The most distinctive residue of this site is the target's very last one, a glycine at the tip of a Pro-Val-Val-Gly-Gly tail. The target is the thiamine biosynthesis protein ThiS from Pseudomonadota, and the binder is an antibody Fv. All structures and outcomes here are model predictions, untested by experiment.

Target sequence: MQVLINGEAHALEAPIELAALLQQLGYRGETFAVAHNGGFVARSEYMNTQVESGDSLEIVAPVVGG

Starting Fv: VH: QVQLVQSGAEVKKPGSSVKVSCKASGGTLRNAAVSWVRQAPGQGLEWMGWIIPRFGITNYAQKFQGRVIITADESSNTAYMELNSLKSEDTAVYYCAKLEYKISLYGGEPDEFIELIWGQGTMVTVSS VL: DIVLTQTPLSLPVSLGDQASISCRSSQSLLDSNGINYLHWYLQKPGQSPKLLIYKASNRFSGVPDRFSGSGSGTDFTLKISRVEAEDLGVYFCSQDDEDGDETFGAGTKLELK

Predicted structure:
Amino acid sequence: MQVLINGEAHALEAPIELAALLQQLGYRGETFAVAHNGGFVARSEYMNTQVESGDSLEIVAPVVGG
Amino acid sequence: QVQLVQSGAEVKKPGSSVKVSCKASGGTLRNAAVSWVRQAPGQGLEWMGWIIPRFGITNYAQKFQGRVIITADESSNTAYMELNSLKSEDTAVYYCAKLEYKISLYGGEPDEFIELIWGQGTMVTVSS
Amino acid sequence: DIVLTQTPLSLPVSLGDQASISCRSSQSLLDSNGINYLHWYLQKPGQSPKLLIYKASNRFSGVPDRFSGSGSGTDFTLKISRVEAEDLGVYFCSQDDEDGDETFGAGTKLELK
């Protein structure tokens, strides 16, 4: 399956929780912000948001560490 | 070619405020962060805070909490830093920096892409 | 707050020397994934800072391979294998934490003897 992350295609083996995907990508802590299919996702909703085929994510990190 | 152009030097009296602008040209602040860092004459770098303009999310250094306001106007591609209740110790060059951080997953391994562009700096002098 | 302590504060060199700059953190900068959130910048006279090394050991785009970063946890080192005139200036280490707070070391001035 394919998802678009910050404008680039990413292959996933299966649907994944947003929280788990962010950890796999290396986004840490409380610093970044996420839009899922154009909609802002509150941090409390990361474990309740499924990322599926054809989804688009925009992830903004404010610091060099990611 | 992306550039950050900051507003011109300012001379201020103690107790007043300053608002420094930082305009991106040749690129966009969408999906970027803007940080503000200052440097007093002959001194080191001091982080003040950052903003994620798309979402209006800010973070301020504890030292400046309550005195600094960082804003952005995504439509004009401009970020702002306002420092209130100025003291002589606030005399410094103020820099903005635009960060775009992405993780590219091409080829199955994560590869970091970092774009970090600095403004030219704005001298703010606080004197009575 | 995390405090970064750089040594030395001034490092006189001759061109062609190897240079070594230390940064010590008051708290570990190592995360559970084995990544150290410690970065190095160079500020040349009259210029804005420029990123050299991120996450302890990764060279930023366009940075010559004579620059290398090493260390983990609380102790970090920037090395320049052969100093060139364009390398003179002030080197800062920095860190960012899980809350997005940033701090800088006081700087190390690399200057000619």

Numbering runs sequentially along each chain, with no antibody scheme. Binder residues are labelled heavy-chain or light-chain, and unlabelled ones belong to the target.

At the start, both chains surround the tail, Pro62 to Gly66. Heavy-chain CDR-H2 covers the strand residues Ala33, Ala35 and Glu58, CDR-H3 reaches toward His10 and Leu25, and light-chain CDR-L3 meets the loop around Arg28. Each candidate is built on the current lead and compared with it.

## Candidate 1

We begin with heavy-chain W50F + I103H and light-chain D96Y + D97Y. Heavy-chain Trp50 rests on Pro62, and heavy-chain Ile103 on Leu25, Gly26 and Tyr27. Light-chain Asp96 touches Val63 and holds Arg28 by a salt bridge and a backbone hydrogen bond, while light-chain Asp97 grazes Arg28 and Thr31.

The candidate ranks far worse. The model cannot place it reliably on the target, so there are no new contacts to read and no single swap to blame.

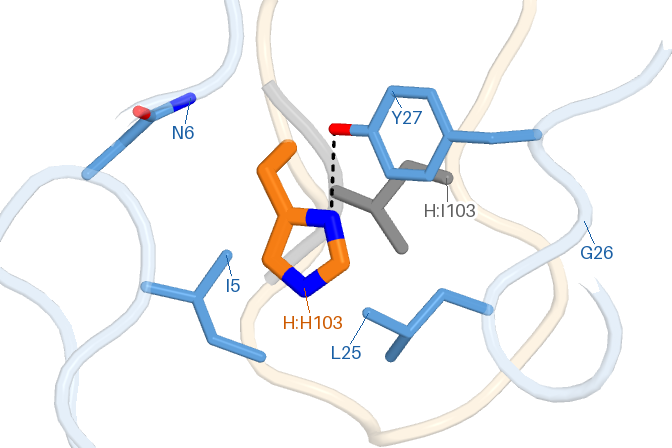
Heavy-chain I103H near Leu25, Gly26 and Tyr27, with the old side chain gray, the new one orange and target residues blue. Dashes in these pictures mark polar contacts in a single prediction; the text counts only contacts that most of the models share.

## Candidate 2

Heavy-chain N31H replaces a CDR-H1 asparagine that lies against Val60. This ranks better and becomes the current lead. The histidine only brushes Glu58 and Val60, so the contacts leave the gain unexplained.

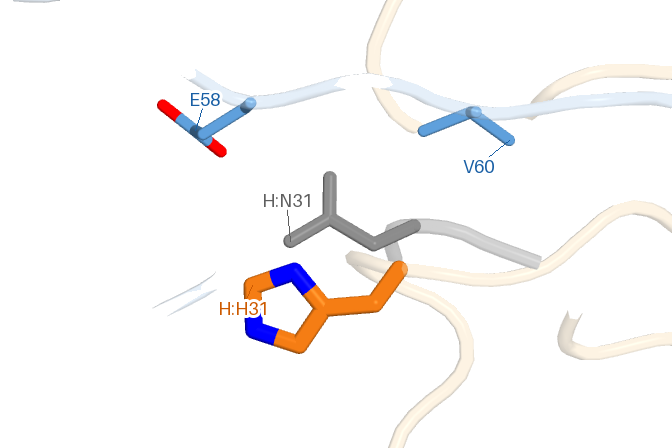
Heavy-chain N31H beside Glu58 and Val60.

## Candidate 3

Heavy-chain F55L changes the CDR-H2 ring that covers Ala33, Ala35 and Phe40. The result ranks far worse. Leucine keeps Ala33 and Phe40 but misses Ala35. Alanines leave a shallow, nonpolar surface on a strand, and a broad, flat ring probably covers it better than a branched side chain can.

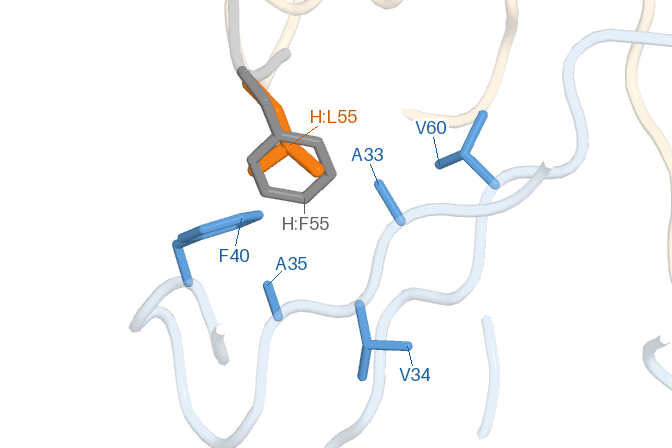
Heavy-chain F55L with Ala33, Ala35 and Phe40.

## Candidate 4

In the current lead, light-chain Asp96 touches Val63 and hydrogen-bonds to the Gly65 backbone. With light-chain D96H, the ranking is about the same, and aspartate stays.

Histidine keeps Val63 and bonds to the Val64 backbone instead. Light-chain Lys55 loses its bond to Gly65, while heavy-chain Phe55 picks up Val34 and Val60. The tail seems to accept either polar partner.

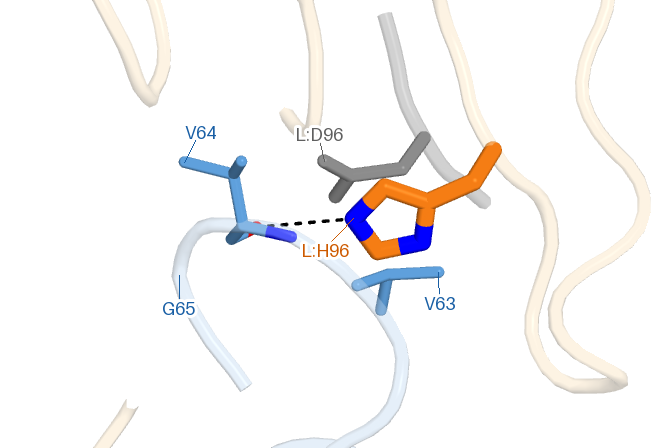
Light-chain D96H alongside Val63, Val64 and Gly65.

## Candidate 5

Heavy-chain Y101R acts in CDR-H3, where the tyrosine sits against Tyr27, Ala61 and Gly66. It ranks better, and the arginine is carried forward.

The new side chain keeps Tyr27 and Gly66, gives up Ala61 and hydrogen-bonds to the Gly26 backbone. Arginine offers a flat face for packing with hydrogen-bond donors around its edge, which likely suits this loop's exposed carbonyls. Heavy-chain His31 also settles against Asn6 and Glu58.

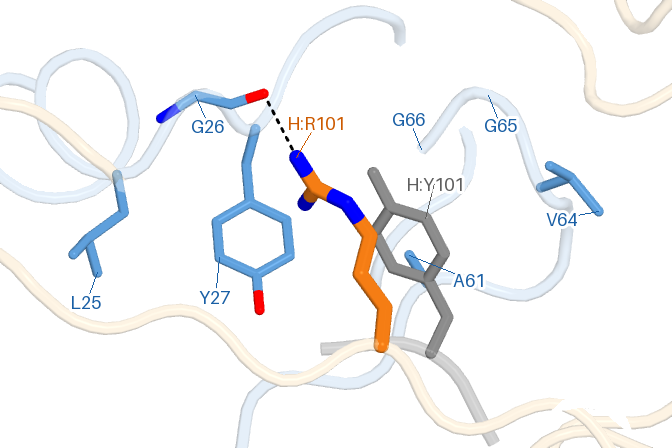
Heavy-chain Y101R among Gly26, Tyr27, Ala61 and Gly66.

## Candidate 6

Next come heavy-chain H31L + I103V + S104K and light-chain D99G. Heavy-chain His31 touches Asn6 and Glu58. Heavy-chain Ile103 contacts Leu25 and Tyr27 and makes a backbone hydrogen bond to His10, which heavy-chain Ser104 skims. Light-chain Asp99 sits near the like-charged Glu30.

The ranking hardly moves, and none is kept. Leucine and valine reproduce the old contacts, while lysine only grazes Glu8 and His10. Glycine removes the charge pairing with Glu30, with no net benefit in this combination.

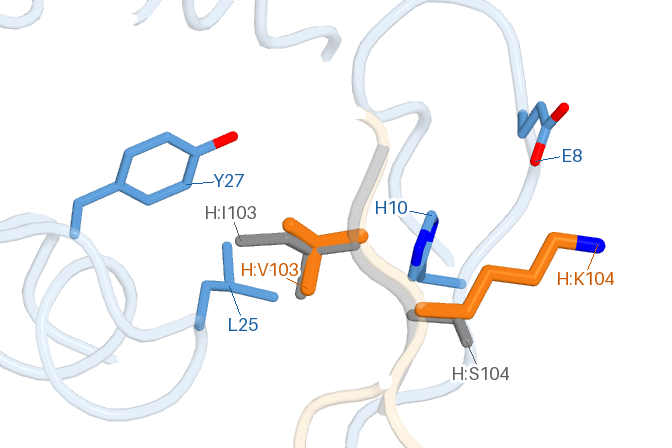
Heavy-chain I103V + S104K near Glu8, His10, Leu25 and Tyr27.

## Candidate 7

Heavy-chain A32F enlarges a CDR-H1 residue in marginal contact with Val60. This one ranks worse. The ring engages Val60 no more than alanine did, and heavy-chain Pro110 comes away from Leu25. The added bulk may disturb the neighbouring loops.

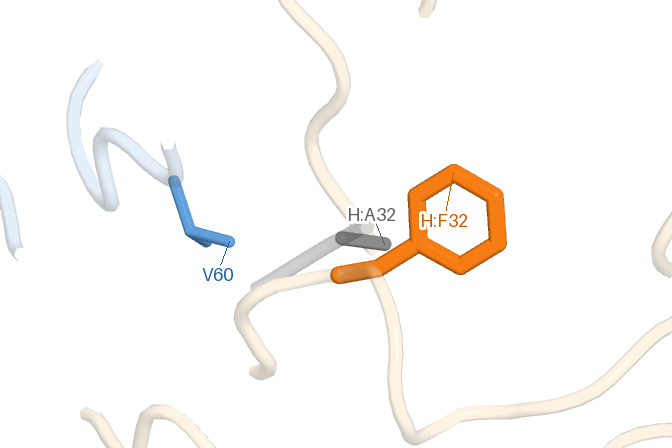
Heavy-chain A32F next to Val60.

## Candidate 8

Heavy-chain L105I moves the branch point of a CDR-H3 side chain resting on Leu25. The two designs rank about level, so the current lead stands. Isoleucine keeps Leu25 and adds His10, suggesting that either aliphatic shape fits here.

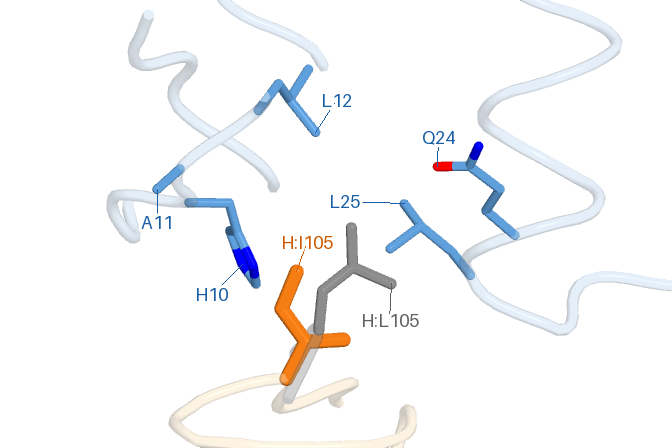
Heavy-chain L105I with His10 and Leu25.

## Candidate 9

This candidate combines heavy-chain R54V + L99W with light-chain E98Y + G100N. Heavy-chain Arg54 forms a salt bridge with Glu58, and heavy-chain Leu99 lies along Pro62, Val63 and Val64. Light-chain Glu98 touches Gly29 and pairs backbone to backbone with Glu30, while light-chain Gly100 brushes Thr31 and Val63.

It ranks far worse. Valine touches Glu58 but cannot pair with its charge, tyrosine leaves Glu30 for Thr31 and Pro62, and asparagine finds no stable partner. Tryptophan extends to Gly65, which light-chain Tyr37 and Asp96 both release. Lost polar bonds and crowding at the tail are both plausible causes.

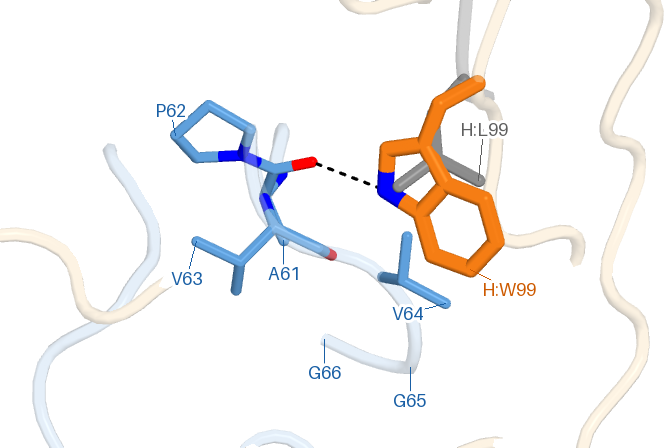
Heavy-chain L99W along the tail from Pro62 to Gly65.

## Candidate 10

Here heavy-chain H31R joins light-chain D96T + E98Y + D99N. Heavy-chain His31 contacts Asn6 and Glu58. Light-chain Asp96 holds Val63 and the Gly65 backbone, light-chain Glu98 meets Gly29 and the Glu30 backbone, and light-chain Asp99 lies near Glu30.

Together they rank far worse. Arginine bonds to the Asn6 backbone, threonine to that of Val64, tyrosine preserves the Glu30 pairing, and asparagine grazes Thr31. Light-chain Glu102 loses Val63 and heavy-chain Pro110 loses Leu25, but the contacts hardly account for so large a drop. Stripping acidic residues from CDR-L3 near Arg28 may contribute.

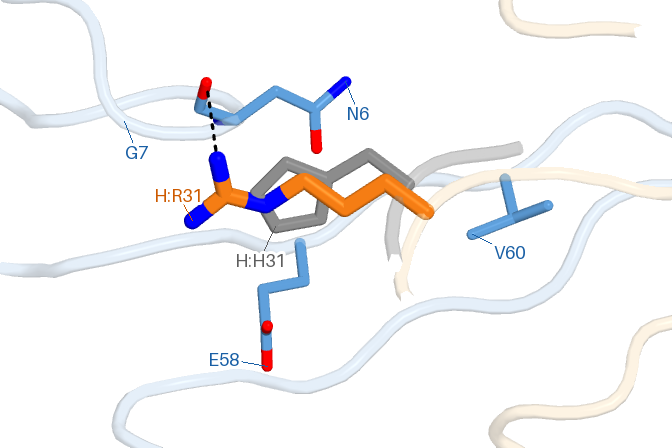
Heavy-chain H31R near Asn6, Glu58 and Val60.

## Candidate 11

Heavy-chain P110T replaces a CDR-H3 proline that leans on Leu25. The ranking is essentially unchanged, and the swap is set aside. Threonine makes the same contact, so the proline ring appears dispensable, although light-chain Tyr54 slips off Val64.

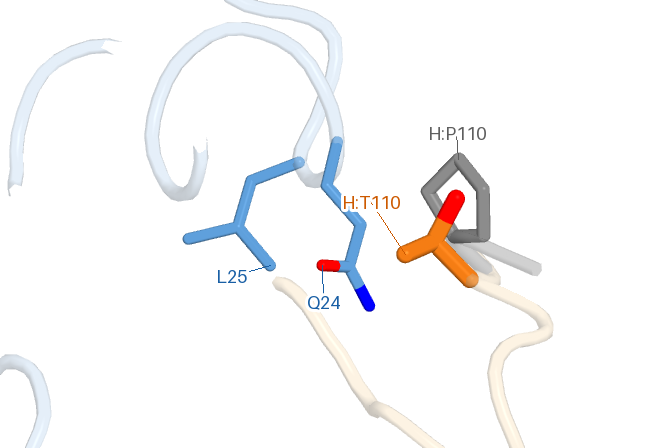
Heavy-chain P110T beside Gln24 and Leu25.

## Candidate 12

Heavy-chain A33G + L105I + P110T are tried with light-chain D31S. Heavy-chain Ala33 touches Pro62, heavy-chain Leu105 and Pro110 both meet Leu25, and light-chain Asp31 skims Arg28.

The combination ranks better, and all four swaps enter the current lead. Isoleucine spans His10 and Leu25, threonine stays on Leu25, glycine barely reaches Val60 and Pro62, and serine has no lasting contact. Elsewhere, heavy-chain His31 bonds to the Asn6 backbone, heavy-chain Arg101 bonds to Tyr27, and heavy-chain Ile52 gains Phe32, while heavy-chain Leu99 leaves Pro62.

The Fv seems to reseat slightly. Heavy-chain L105I and P110T were each neutral alone, so the gain may come from the other swaps or from the combination.

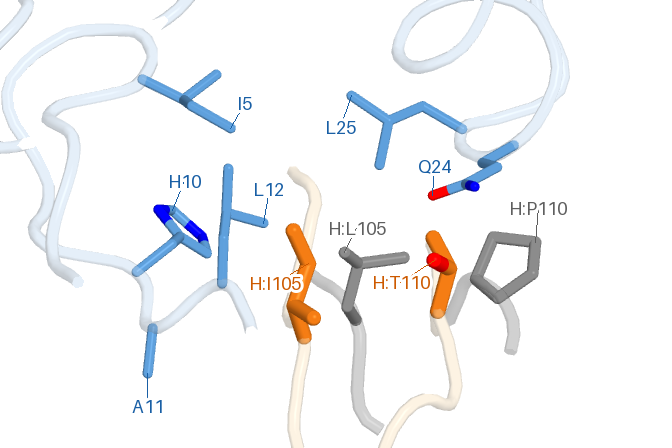
Heavy-chain L105I + P110T around His10, Gln24 and Leu25.

## Candidate 13

Heavy-chain R101K keeps the charge of a residue that now lies against Tyr27 and hydrogen-bonds to both it and the Leu25 backbone. Lysine ranks worse. It makes neither bond and only brushes Asn6, Tyr27, Gly65 and Gly66, while heavy-chain His31 loses its bond to Asn6. Arginine's planar, branched head probably matters more than its charge.

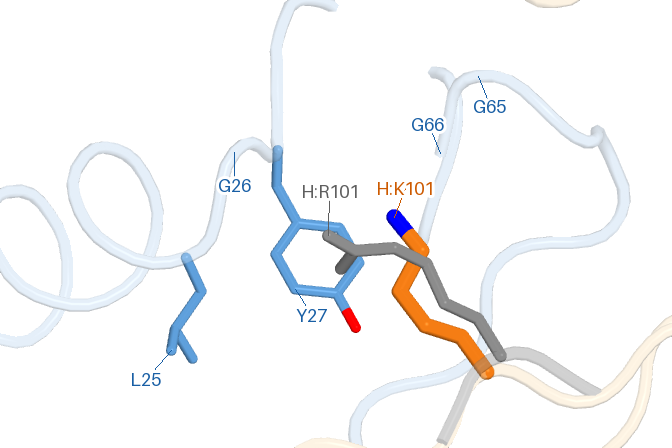
Heavy-chain R101K near Leu25, Tyr27, Gly65 and Gly66.

## Candidate 14

The swaps are heavy-chain L99W + R101K and light-chain Y37E + Y54Q. Heavy-chain Leu99 contacts Val63 and Val64, and heavy-chain Arg101 bonds to Leu25 and Tyr27. Light-chain Tyr37 lies on Arg28 and Gly65, and light-chain Tyr54, in the framework, on Val64.

This set ranks far worse. Tryptophan adds Pro62 and glutamate forms a salt bridge with Arg28, but glutamate abandons Gly65, glutamine loses Val64, and lysine merely touches Tyr27. The lysine was already costly alone, and removing aromatic cover from the tail may add to that.

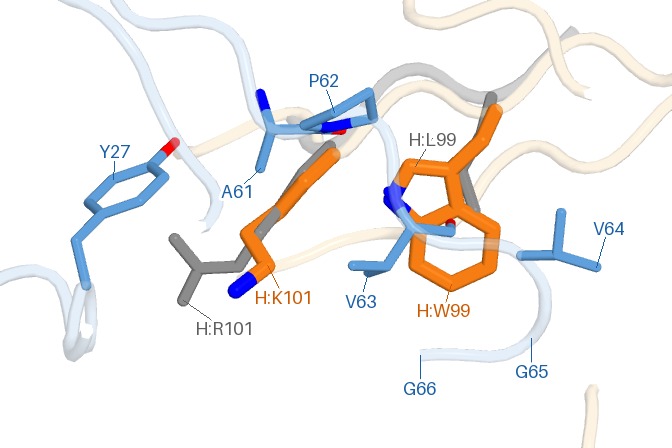
Heavy-chain L99W + R101K with Tyr27 and the tail from Pro62 to Gly66.

## Candidate 15

Heavy-chain F55V shortens the side chain now spread over Ala33, Val34, Ala35 and Phe40. The design ranks far worse. Valine reaches only Phe40, and although heavy-chain Ile52 picks up Ala33, that apparently cannot replace the ring. As with leucine, being hydrophobic seems insufficient.

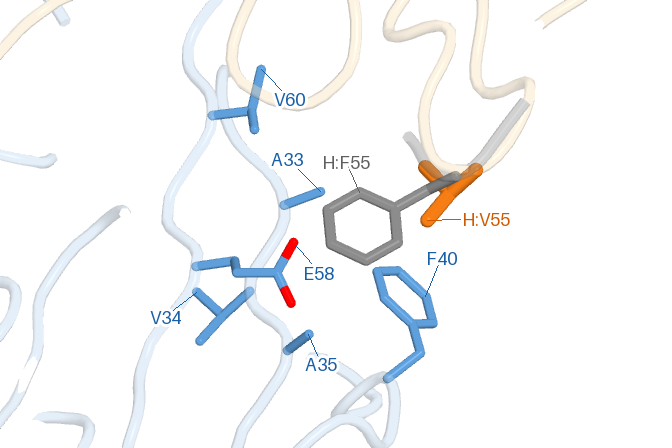
Heavy-chain F55V facing Ala33, Val34, Ala35 and Phe40.

## Candidate 16

Light-chain K55T alters a CDR-L2 lysine that rests on Gly65 and hydrogen-bonds to its backbone. It ranks worse than the current lead. Threonine scarcely reaches Gly65, and heavy-chain Thr110 loses Leu25. Glycine offers only backbone to hold, so a long donor is likely useful here, and a positive one may also suit the nearby terminal carboxylate.

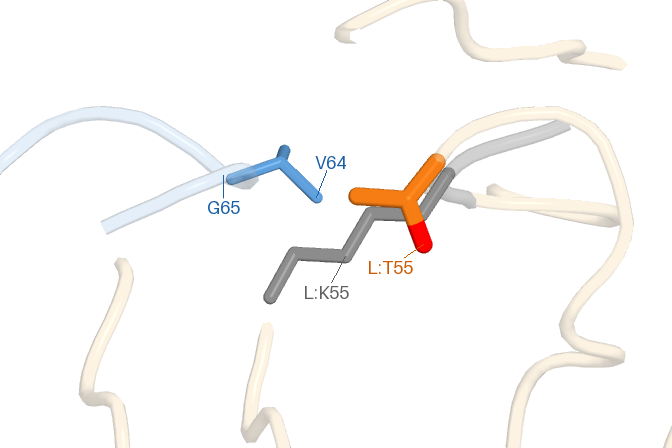
Light-chain K55T beside Val64 and Gly65.

## Candidate 17

Heavy-chain A32V + I105L + T110R are paired with light-chain Y37W. Heavy-chain Ala32 grazes Val60, heavy-chain Ile105 contacts His10 and Leu25, heavy-chain Thr110 touches Leu25, and light-chain Tyr37 covers Arg28 and Gly65.

The outcome is a far worse ranking. Valine and tryptophan keep the old contacts, leucine drops His10, and arginine bonds to the Leu25 backbone. Heavy-chain Lys102 gains a salt bridge with Glu8, but heavy-chain His31 leaves Asn6 and heavy-chain Trp50 leaves Val63. The larger side chains may shift the fit, though none can be singled out.

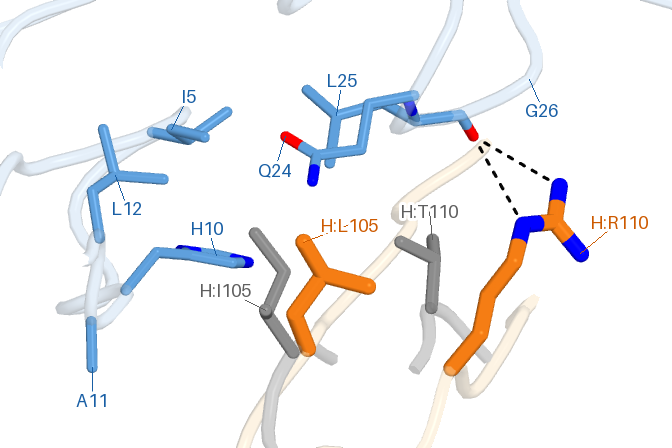
Heavy-chain I105L + T110R around His10, Leu25 and Gly26.

## Candidate 18

Heavy-chain F55T puts a small polar residue in place of the ring on Ala33, Val34, Ala35 and Phe40. It ranks far worse. Threonine retains only Phe40, which heavy-chain Arg54 now touches and heavy-chain Ile57 loses. Leucine, valine and threonine all miss Ala35, pointing to incomplete coverage of the strand as the shared problem.

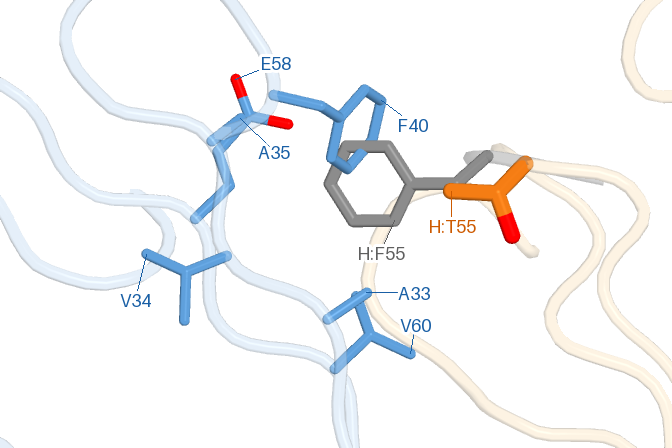
Heavy-chain F55T opposite Ala33, Val34, Ala35 and Phe40.

## What the target wants

The best design overall is candidate 12, carrying heavy-chain N31H + A33G + Y101R + L105I + P110T and light-chain D31S. It ranks far better than the start, and its interface is predicted with confidence.

Final Fv: VH: QVQLVQSGAEVKKPGSSVKVSCKASGGTLRHAGVSWVRQAPGQGLEWMGWIIPRFGITNYAQKFQGRVIITADESSNTAYMELNSLKSEDTAVYYCAKLERKISIYGGETDEFIELIWGQGTMVTVSS VL: DIVLTQTPLSLPVSLGDQASISCRSSQSLLSSNGINYLHWYLQKPGQSPKLLIYKASNRFSGVPDRFSGSGSGTDFTLKISRVEAEDLGVYFCSQDDEDGDETFGAGTKLELK

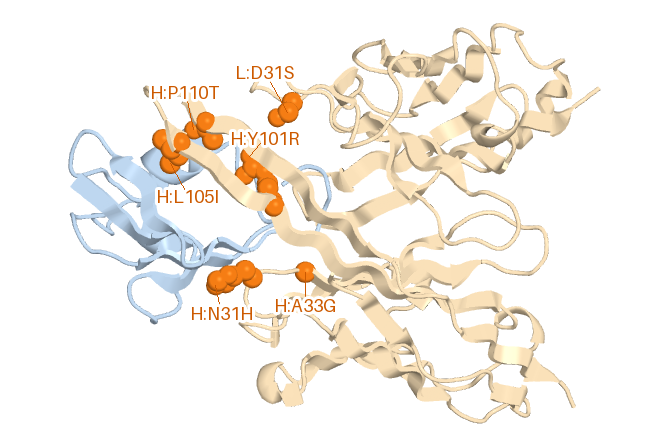
The whole final complex, with the target pale blue, the binder pale orange and side chains that differ from the start as orange spheres.

The predictions most clearly favor a broad ring at heavy-chain 55, covering Ala33 to Ala35 and Phe40. They favor arginine over tyrosine or lysine at heavy-chain 101, against the Leu25 to Tyr27 segment, and lysine over threonine at light-chain 55, reaching Gly65. Histidine is preferred to asparagine at heavy-chain 31, near Asn6.

The tail sits in a largely aromatic and aliphatic lining of heavy-chain Trp50, Ile52 and Leu99 and light-chain Tyr37, His39 and Tyr54. Salt bridges flank it, from heavy-chain Arg30 and Arg54 to Glu58 and from light-chain Asp96 to Arg28. These contacts look worth preserving, but most were changed only in groups or not at all, and histidine can stand in at light-chain 96. Near Leu25 there is latitude, with leucine or isoleucine tolerated at heavy-chain 105 and proline or threonine at heavy-chain 110.

The predictions argue against shrinking heavy-chain Phe55, putting a bulky ring at heavy-chain 32, or shortening the donors that reach the target's backbone. More tentatively, they discourage tryptophan at heavy-chain 99 and replacing several CDR-L3 acidic residues at once.